Antibody Fv designs against a Legionella DUF2795 domain-containing protein

Target sequence: MSRSQDINPIEVQKYLKGINFPASKQNIIDCAKKNGAPSEVVDTIKNIKEEQFSSPTDISKHINKH

Starting Fv, numbered sequentially along each chain, with heavy-chain residues marked HC, light-chain residues LC and target residues unmarked: VH: QVQLQESGPGLVKPSETLSLTCTVSGGSISSNNLDLGWIRQPPGKGLEWIGSIDSSGDPYYNPSLKSRVTISVDTSKNQFSLKMNSMTAADTAVYYCARQQDLFYLLLRDDDSNVDDYWGQGTLVTVSS VL: QSALTQPPSVSGAPGQRVAISCTGSSAGSLFSGLVHWYQQLPRTAPKLLIYGTDKRASGVPDRFSGSQSGTSASLVITGLQPEDEADYFCQSIDLDSYLGVFGTGTKVTVL

Predicted starting complex, target first:
């Protein structure tokens, strides 16, 4: 990870083209990998506590949730 | 054919509460990945988000206004509302309601299909003694 | 709340090119890759013009284009027309509140 702090959610969202909602965390991981996400982006998604997401904003706010 | 219309008082006394309602016609208020929001514009000035509610019912408020703002949805009437307490002269503005795509959704699009961007005509609210 | 900075005004003769900058704060790494642009004609509500940094909304002519580099975005109007005289606002996302943040606005004047 280039930083020990929050990742910019937009850098994660760039790899989620084609995702449908509602989405599971695994759906998001699979979508990101298909779109060529680097391991640090995939690991960021894996570390989110929530398992289900209702919108793109829902993903973004949980990436940075403290 | 989606249309939004603001309704509410045009004049509010200092310290009182503003209540505005936005009525949506030509489409359902409950739609996936659409945000419902309130934006204001002081005369001759720029645009400022007041807040929004996403398709899951989660509200998002401007931090500088959060202590005095509530946005609510009444799906049975196809309406959403703004309540803003403790009005001052600095709150004089045109108030717009809007229905728009989720801001992050626009990064996820696969094609050039139409993007929801519907605004009411705006209503001037003057705060004056 | 921080605002995106835009020049207060730009002007051009019909047929010319104008560009409007939109610059975000670089505090944290919160601004990158996503800017929307709105056109507000006199006495009307704003209308979405460019979304996702560089995509034109339905019915927007090709002479409008958007781009981004670093913490700055740009709206370019080529072939400037009298009907382009309006206020233009950029918008991005505040990653603390997850609400939109508008730029300060730019008046375009057609000479």
């Amino acid at each position: 990870m280039s930083r020990s702090q929050d990742i910019n959610p937009i850098e994660v969202q760039k790899y989620l083209k084609g995702i449908n909602f509602p989405a599971s965390k695994q759906n998001i991981i699979d979508c990101a990998k298909k779109n060529g996400a680097p391991s640090e982006v995939v690991d960021t998604i894996k570390n989110i506590k929530e398992e289900q997401f209702s919108s793109p904003t829902d993903i973004s706010k949980h990436i940075n949730k403290h | 054919q989606v249309q939004l219309q603001e309704s509410g008082p045009g004049l509010v006394k200092p310290s009182e509460t503003l209540s505005l309602t936005c009525t949506v016609s030509g489409g359902s208020i409950s739609s996936n990945n659409l945000d419902l929001g309130w934006i204001r514009q002081p005369p001759g000035k720029g645009l400022e988000w007041i807040g929004s509610i996403d398709s899951s019912g989660d509200p998002y408020y401007n931090p500088s206004l959060k202590s005095r703002v509530t946005i609510s949805v009444d799906t049975s009437k196809n309406q959403f509302s703004l309540k803003m307490n403790s009005m001052t002269a600095a709150d004089t503005a045109v108030y717009y309601c809007a229905r728009q795509q989720d801001l992050f959704y626009l990064l996820l699009r696969d094609d050039d299909s139409n993007v929801d961007d519907y605004w009411g005509q705006g209503t001037l609210v003057t705060v004056s003694s | 709340q921080s605002a995106l900075t835009q020049p207060p005004s730009v002007s051009g003769a019909p047929g010319q090119r104008v560009a409007i900058s939109c610059t975000g704060s670089s505090a944290g790494s919160l601004f990158s890759g996503l800017v929307h642009w709105y056109q507000q004609l006199p006495r009307t509500a704003p209308k979405l013009l460019i979304y996702g940094t560089d995509k034109r909304a339905s019915g927007v002519p090709d002479r409008f284009s958007g781009s981004q580099s670093g913490t700055s975005a740009s709206l370019v109007i080529t072939g400037l027309q009298p009907e382009d005289e309006a206020d233009y606002f950029c918008q991005s996302i505040d990653l603390d509140s997850y609400l939109g943040v508008f730029g300060t606005g730019t008046k375009v004047t057609v000479l």

All structures and binding effects here are model predictions, and experiments might show something different.

Design 1. HC S56T, Y60H, F104L and L108N left predicted affinity about unchanged. In CDR-H3, HC Phe104 had covered Ile10, Gln13, Pro56, Thr57 and Ser60, whereas leucine reached only Pro56. HC Asn108 traded packing on Leu16, Phe21 and Pro56 for Lys17 contact and a hydrogen bond to the Gln13 backbone. In CDR-H2, HC Thr56 gave up Ser54 and took over the Lys61 hydrogen bond from HC Tyr60. New contacts with Phe21 through HC Asn32 and Asn33 may have offset the losses. The starting Fv remained the parent.

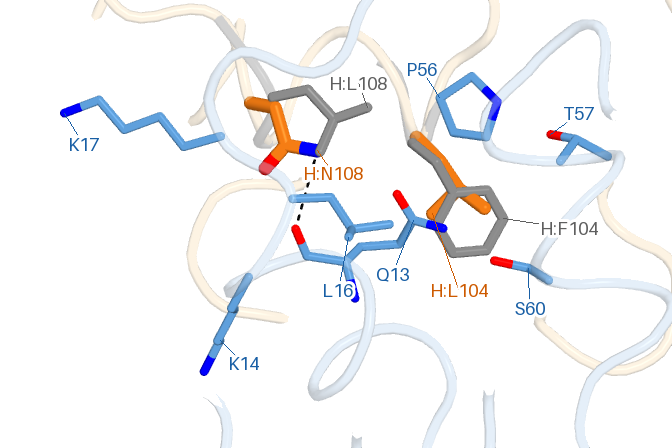
HC L108N and F104L near Gln13, Lys17 and Pro56, with old side chains gray, new ones orange and target residues blue. Each close-up shows one of several predicted models, with close polar atoms joined by dashes; the text follows the consensus of the predictions, so the two can differ.

Design 2. With HC Y60W, F104R, L108F and D110E, the modelled interface deteriorated sharply. No reliable pose emerged, so the new contacts could not be read. Arginine plausibly suited the largely nonpolar site of HC Phe104 poorly, though the other swaps, all to larger residues, may have contributed.

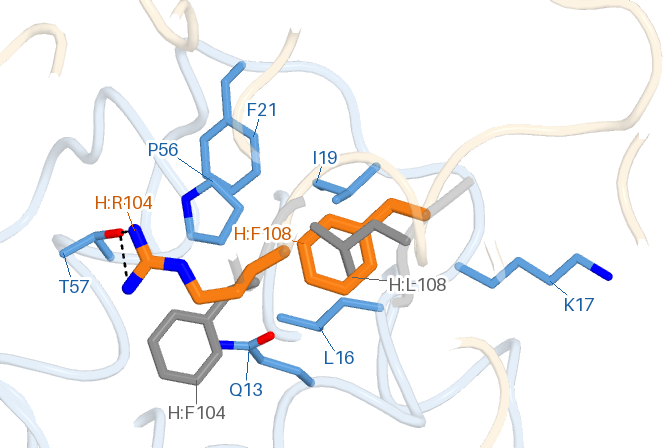
HC L108F and F104R with Gln13, Leu16, Phe21 and Pro56.

Design 3. Predicted affinity was lower after HC D110Q and LC S32K. HC Gln110 still lay against Lys17, but without a negative charge to complement it. In CDR-L1, LC Ser32 had hydrogen-bonded to Asn8, while the longer lysine only grazed Ile10 and Glu11. Either loss could have mattered.

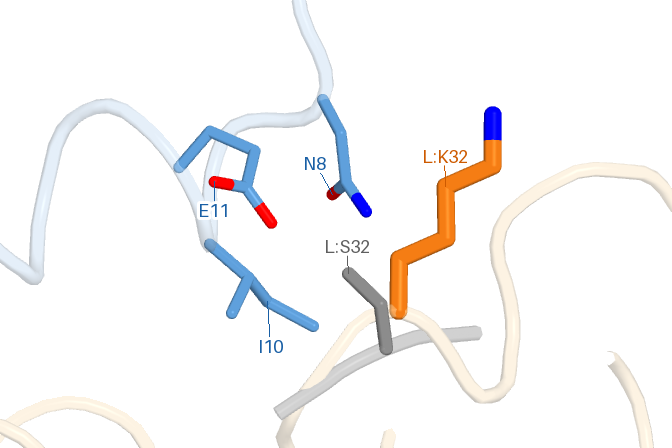
LC S32K beside Asn8, Ile10 and Glu11.

Design 4. HC N32S and Y60G, together with LC S32D and L34K, lowered predicted affinity. HC Ser32 skimmed Phe21 as the asparagine had, but HC Gly60 lost the tyrosine's hold on Thr57 and Lys61. LC Asp32 replaced the Asn8 hydrogen bond with a likely repulsion from Glu11, and LC Lys34 gave up packing on Ile10. A new salt bridge from HC Asp54 to Lys61 apparently could not compensate.

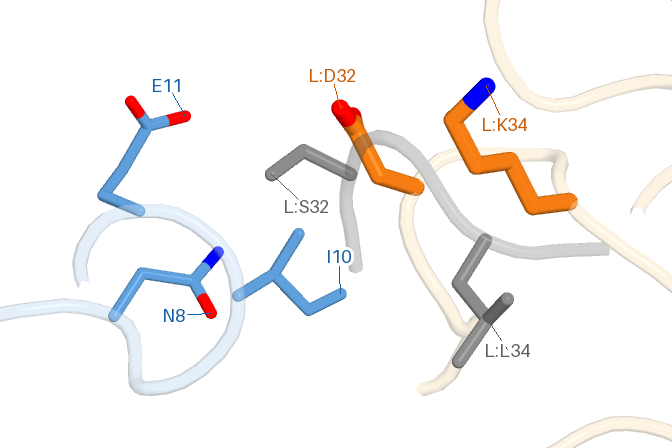
LC S32D and L34K near Asn8, Ile10 and Glu11.

Design 5. The modelled interface deteriorated with HC Y105A and LC G33T. HC Tyr105 had rested on Pro56, which alanine scarcely reached, and LC Tyr98 lost contact with Thr57. LC Thr33, like the glycine, only brushed Ile10. Reduced cover of Pro56 was a possible cause, although replacing a flexible glycine could also have strained CDR-L1.

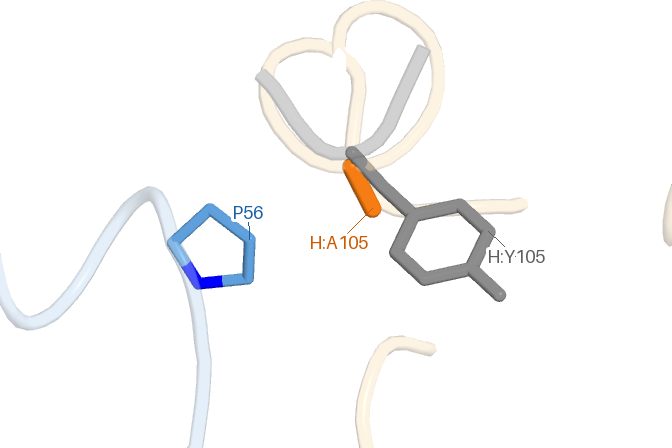
HC Y105A next to Pro56.

Design 6. HC L108I and LC T53N made no appreciable difference to predicted affinity. HC Ile108 kept Leu16 and Pro56, exchanged Phe21 for Gln13 and formed a backbone-to-backbone hydrogen bond with Gly18, apparently an even trade. LC position 53, in CDR-L2, had no lasting target contact with either residue. Neither swap was kept.

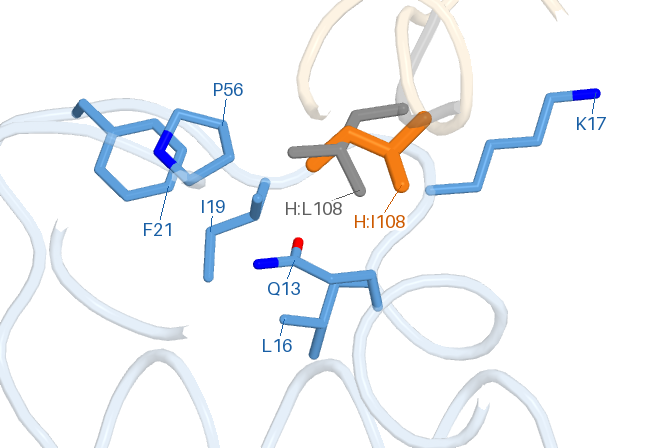
HC L108I among Gln13, Leu16, Phe21 and Pro56.

Design 7. HC Y105K and L107I gave lower predicted affinity. The new residues still packed on Pro56 and Ile10, respectively, so their own contacts did not explain the drop. In CDR-L3, however, LC Leu95 left Pro9 and LC Tyr98 lost its hydrogen bond to the Ser60 backbone. Added positive charge may also have been unfavorable on a target face bearing Lys14, Lys17 and Lys61.

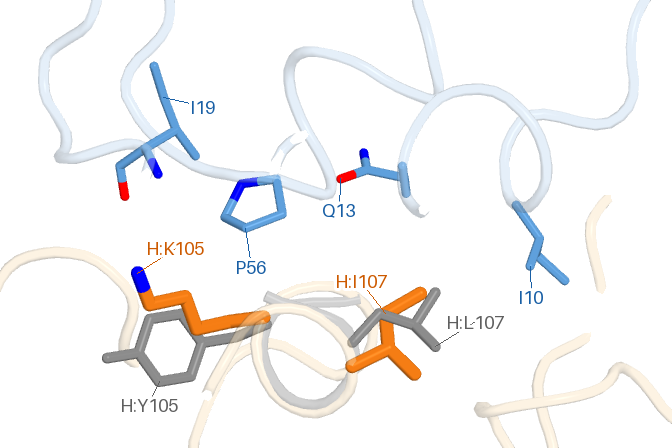
HC L107I and Y105K with Ile10, Gln13 and Pro56.

Design 8. After LC S29A and Y98G, predicted affinity was far lower, and the complex had no dependable pose. LC Ser29 had been only marginally in contact with Arg3, whereas LC Tyr98 had lain across Thr57, Ser60 and Lys61. Removing that broad side chain from the target helix was the likelier cause.

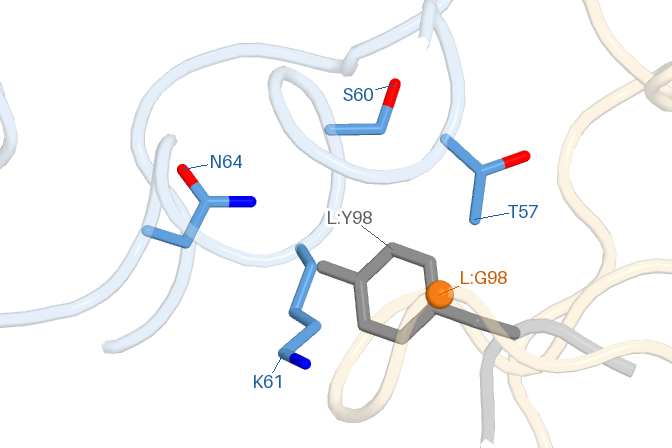
LC Y98G opposite Thr57, Ser60 and Lys61.

Design 9. With HC Y105E and L108Q, the modelled interface improved. HC Glu105 preserved the packing on Pro56, and its charge may have suited the lysine-bearing face. HC Gln108 left Phe21 and Pro56 but kept Leu16, added Lys17 and hydrogen-bonded to Gln13. Glutamine's methylenes and amide tip plausibly fitted this mixed polar and nonpolar patch. The gain, which belonged to the pair, came despite LC Tyr98 losing its Ser60 hydrogen bond. This design became the parent.

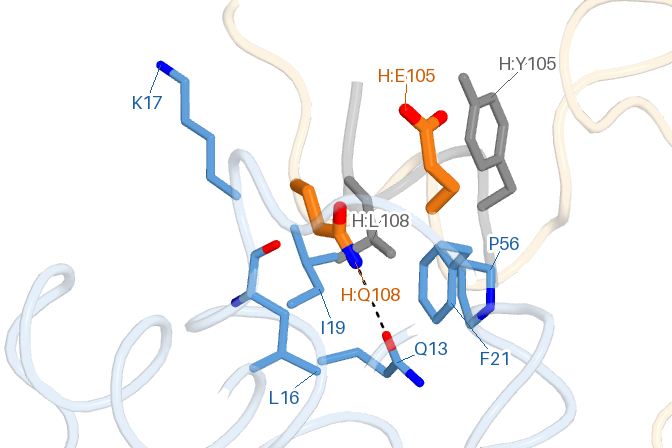
HC L108Q and Y105E near Gln13, Leu16, Lys17 and Pro56.

Design 10. HC F104R and LC F31G made predicted affinity much lower, leaving no trustworthy pose. LC Phe31 had no stable target contact, although glycine could have loosened its loop. As in design 2, suspicion fell on putting a charged arginine where HC Phe104 had packed between Ile10 and Pro56.

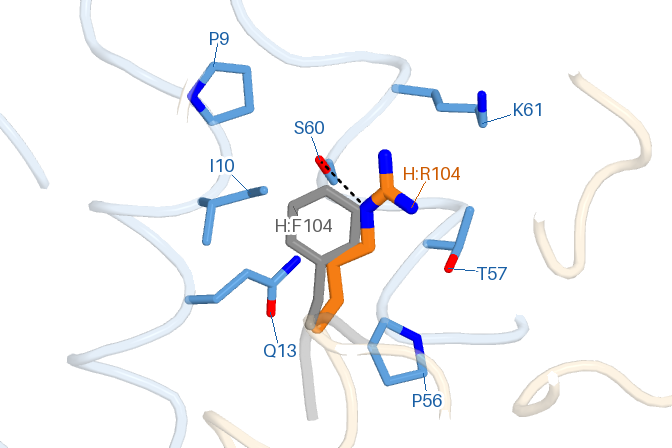
HC F104R amid Ile10, Gln13, Pro56, Thr57 and Ser60.

Design 11. The modelled interface deteriorated badly with LC L30R and Y98D. Neither residue at LC position 30 engaged the target consistently. LC Tyr98 had packed on Ser60 and Lys61, while aspartate touched only Lys61 and formed no salt bridge. An opposite charge seemed a poor substitute for the ring's surface.

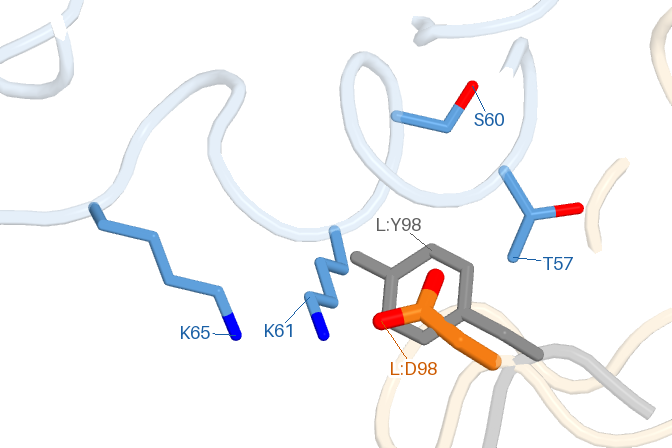
LC Y98D beside Ser60 and Lys61.

Design 12. Predicted affinity was higher with HC S56M and L103F. HC Met56 replaced a hydrogen bond to Ser54 with packing on both Ser54 and Pro22, while HC Asp54 gained hydrogen bonds to Ser54 and Ser55. HC Phe103 made glancing contact with Thr57, where leucine had made no consistent contact. The closer CDR-H2 fit probably outweighed losing the HC Tyr60 hydrogen bond to Lys61 and HC Gln108 packing on Lys17. Both swaps passed into the new parent.

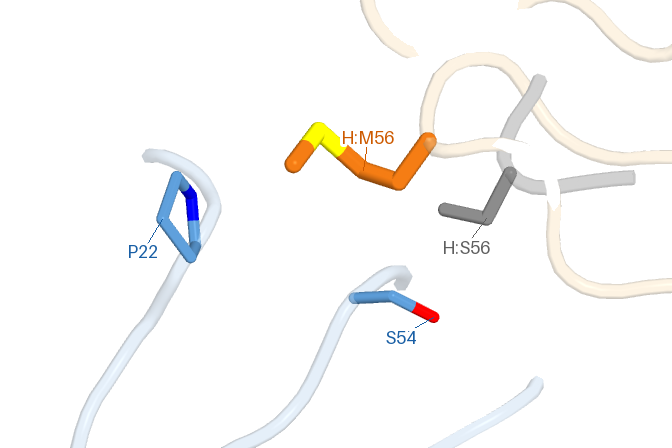
HC S56M with Pro22 and Ser54.

Design 13. HC N32S, D58N, Q108L and D110G sharply lowered predicted affinity. HC Gly110 lost the salt bridge that aspartate made with Lys17 in the parent. HC Leu108 packed on Gln13 and Lys14 but could not hydrogen-bond through its side chain. HC Asn58 removed a like-charge pairing with the target's Asp58, but also a hydrogen bond to Ser54. HC Ser32 stayed peripheral. The combined loss of polar contacts was a likely explanation.

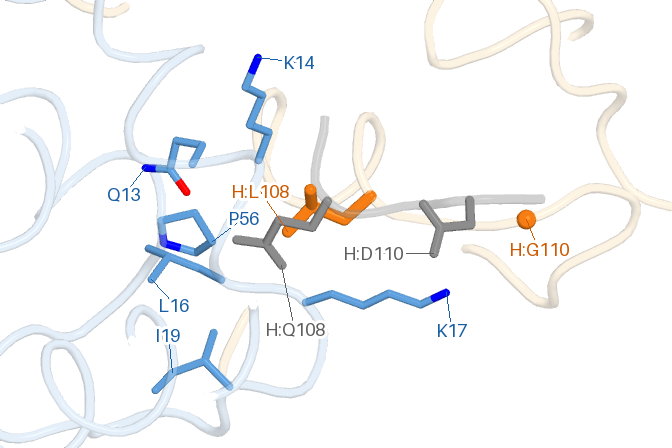
HC Q108L and D110G near Gln13, Lys14 and Lys17.

Design 14. HC D54P and F104Q with LC F31K and Y98L left predicted affinity far lower. HC Pro54 lost the hydrogen bonds to Ser54 and Ser55, and HC Met56 came away from Pro22 and Ser54, suggesting a disturbed CDR-H2. HC Gln104 hydrogen-bonded to Gln13, Thr57 and Ser60 but no longer covered Pro56. LC Lys31 lost the phenylalanine's packing on Ile10 in this parent, while LC Leu98 retained the tyrosine's partners.

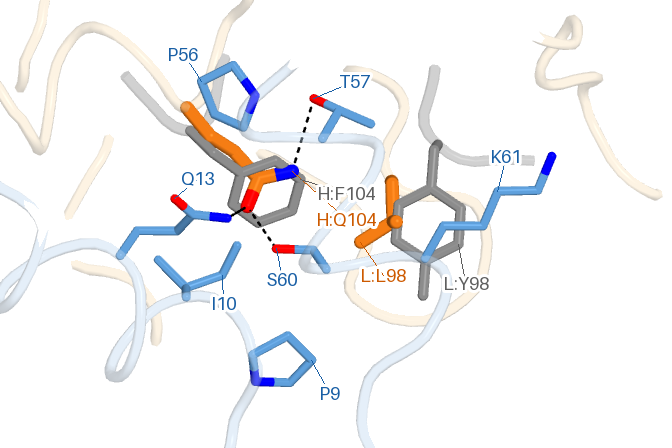
HC F104Q and LC Y98L with Gln13, Thr57, Ser60 and Lys61.

Design 15. HC S55H, L107A and N114D, plus LC T53N, raised predicted affinity. Unlike the serine, HC His55 reached Phe21, offering ring-on-ring packing. HC Asn32 in CDR-H1 also settled onto Asn20 and Phe21, hydrogen-bonding to the latter's backbone. HC Ala107 kept Ile10 but lost Gln13, and neither HC position 114 nor LC position 53 held a target contact before or after. The gain may have come from the Phe21 loop, though no swap was tested alone. All were carried forward as the parent.

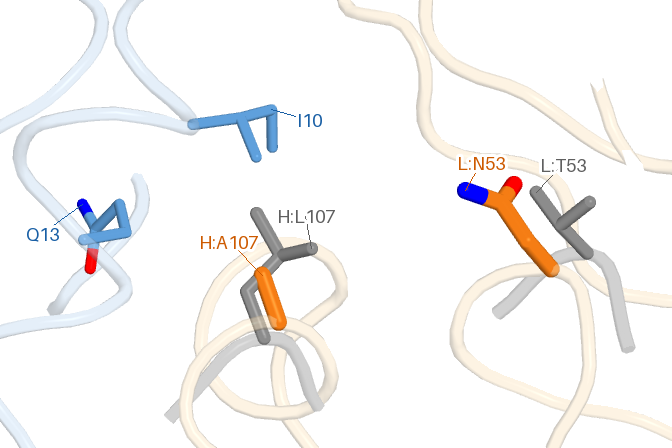
HC L107A and LC T53N, shown with Ile10 and Gln13.

Design 16. With HC N33L and D110S and LC F31Y and L34P, the modelled interface deteriorated. HC Leu33 added Phe21 to its Pro56 contact, and LC Tyr31 gained a hydrogen bond to Asn8. However, HC Ser110 lost the Lys17 salt bridge, LC Pro34 hardly reached Ile10, and HC Gln108 lost its Gln13 hydrogen bond. These losses presumably dominated, and the parent stayed.

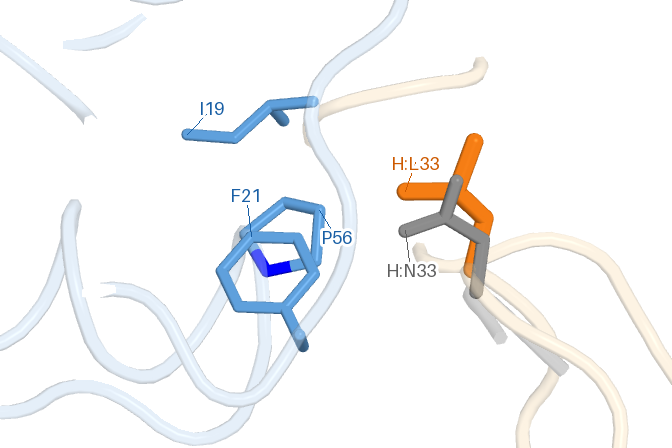
HC N33L near Phe21 and Pro56.

Design 15 was the best overall, with a confidently modelled interface and far higher predicted affinity than the start. It carried HC S55H, S56M, L103F, Y105E, L107A, L108Q and N114D, and LC T53N.

Final sequence: VH: QVQLQESGPGLVKPSETLSLTCTVSGGSISSNNLDLGWIRQPPGKGLEWIGSIDHMGDPYYNPSLKSRVTISVDTSKNQFSLKMNSMTAADTAVYYCARQQDFFELAQRDDDSDVDDYWGQGTLVTVSS VL: QSALTQPPSVSGAPGQRVAISCTGSSAGSLFSGLVHWYQQLPRTAPKLLIYGNDKRASGVPDRFSGSQSGTSASLVITGLQPEDEADYFCQSIDLDSYLGVFGTGTKVTVL

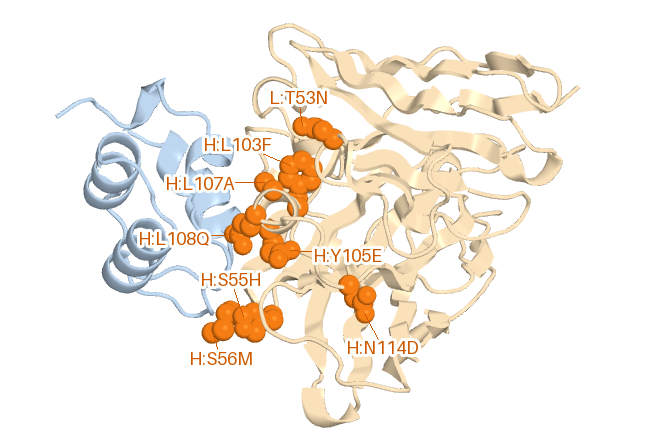
The final complex, with the target pale blue, the Fv pale orange and side chains that differ from the start as orange spheres.

The predictions favored a nonpolar core: HC Phe104 between Ile10 and Pro56, LC Leu34 on Ile10, and the rings of LC Tyr98 and HC Tyr60 along Thr57 and Lys61. Around it, they favored HC Asp110 pairing with Lys17, an amide at HC 108 for Gln13, and hydrogen bonds from HC Asp102 to Thr57, HC Asp54 to Ser54 and Ser55, and LC Ser32 to Asn8. The best design also covered the loop from Asn20 to Pro22 with HC Asn32, His55 and Met56, kept glutamate on Pro56 at HC 105, and needed only alanine at HC 107.

The predictions argued against arginine at HC 104, glycine or aspartate at LC 98, alanine or lysine at HC 105, charge at LC 32, and loss of the acid at HC 110. Because swaps always came in groups, each of these preferences remains an inference.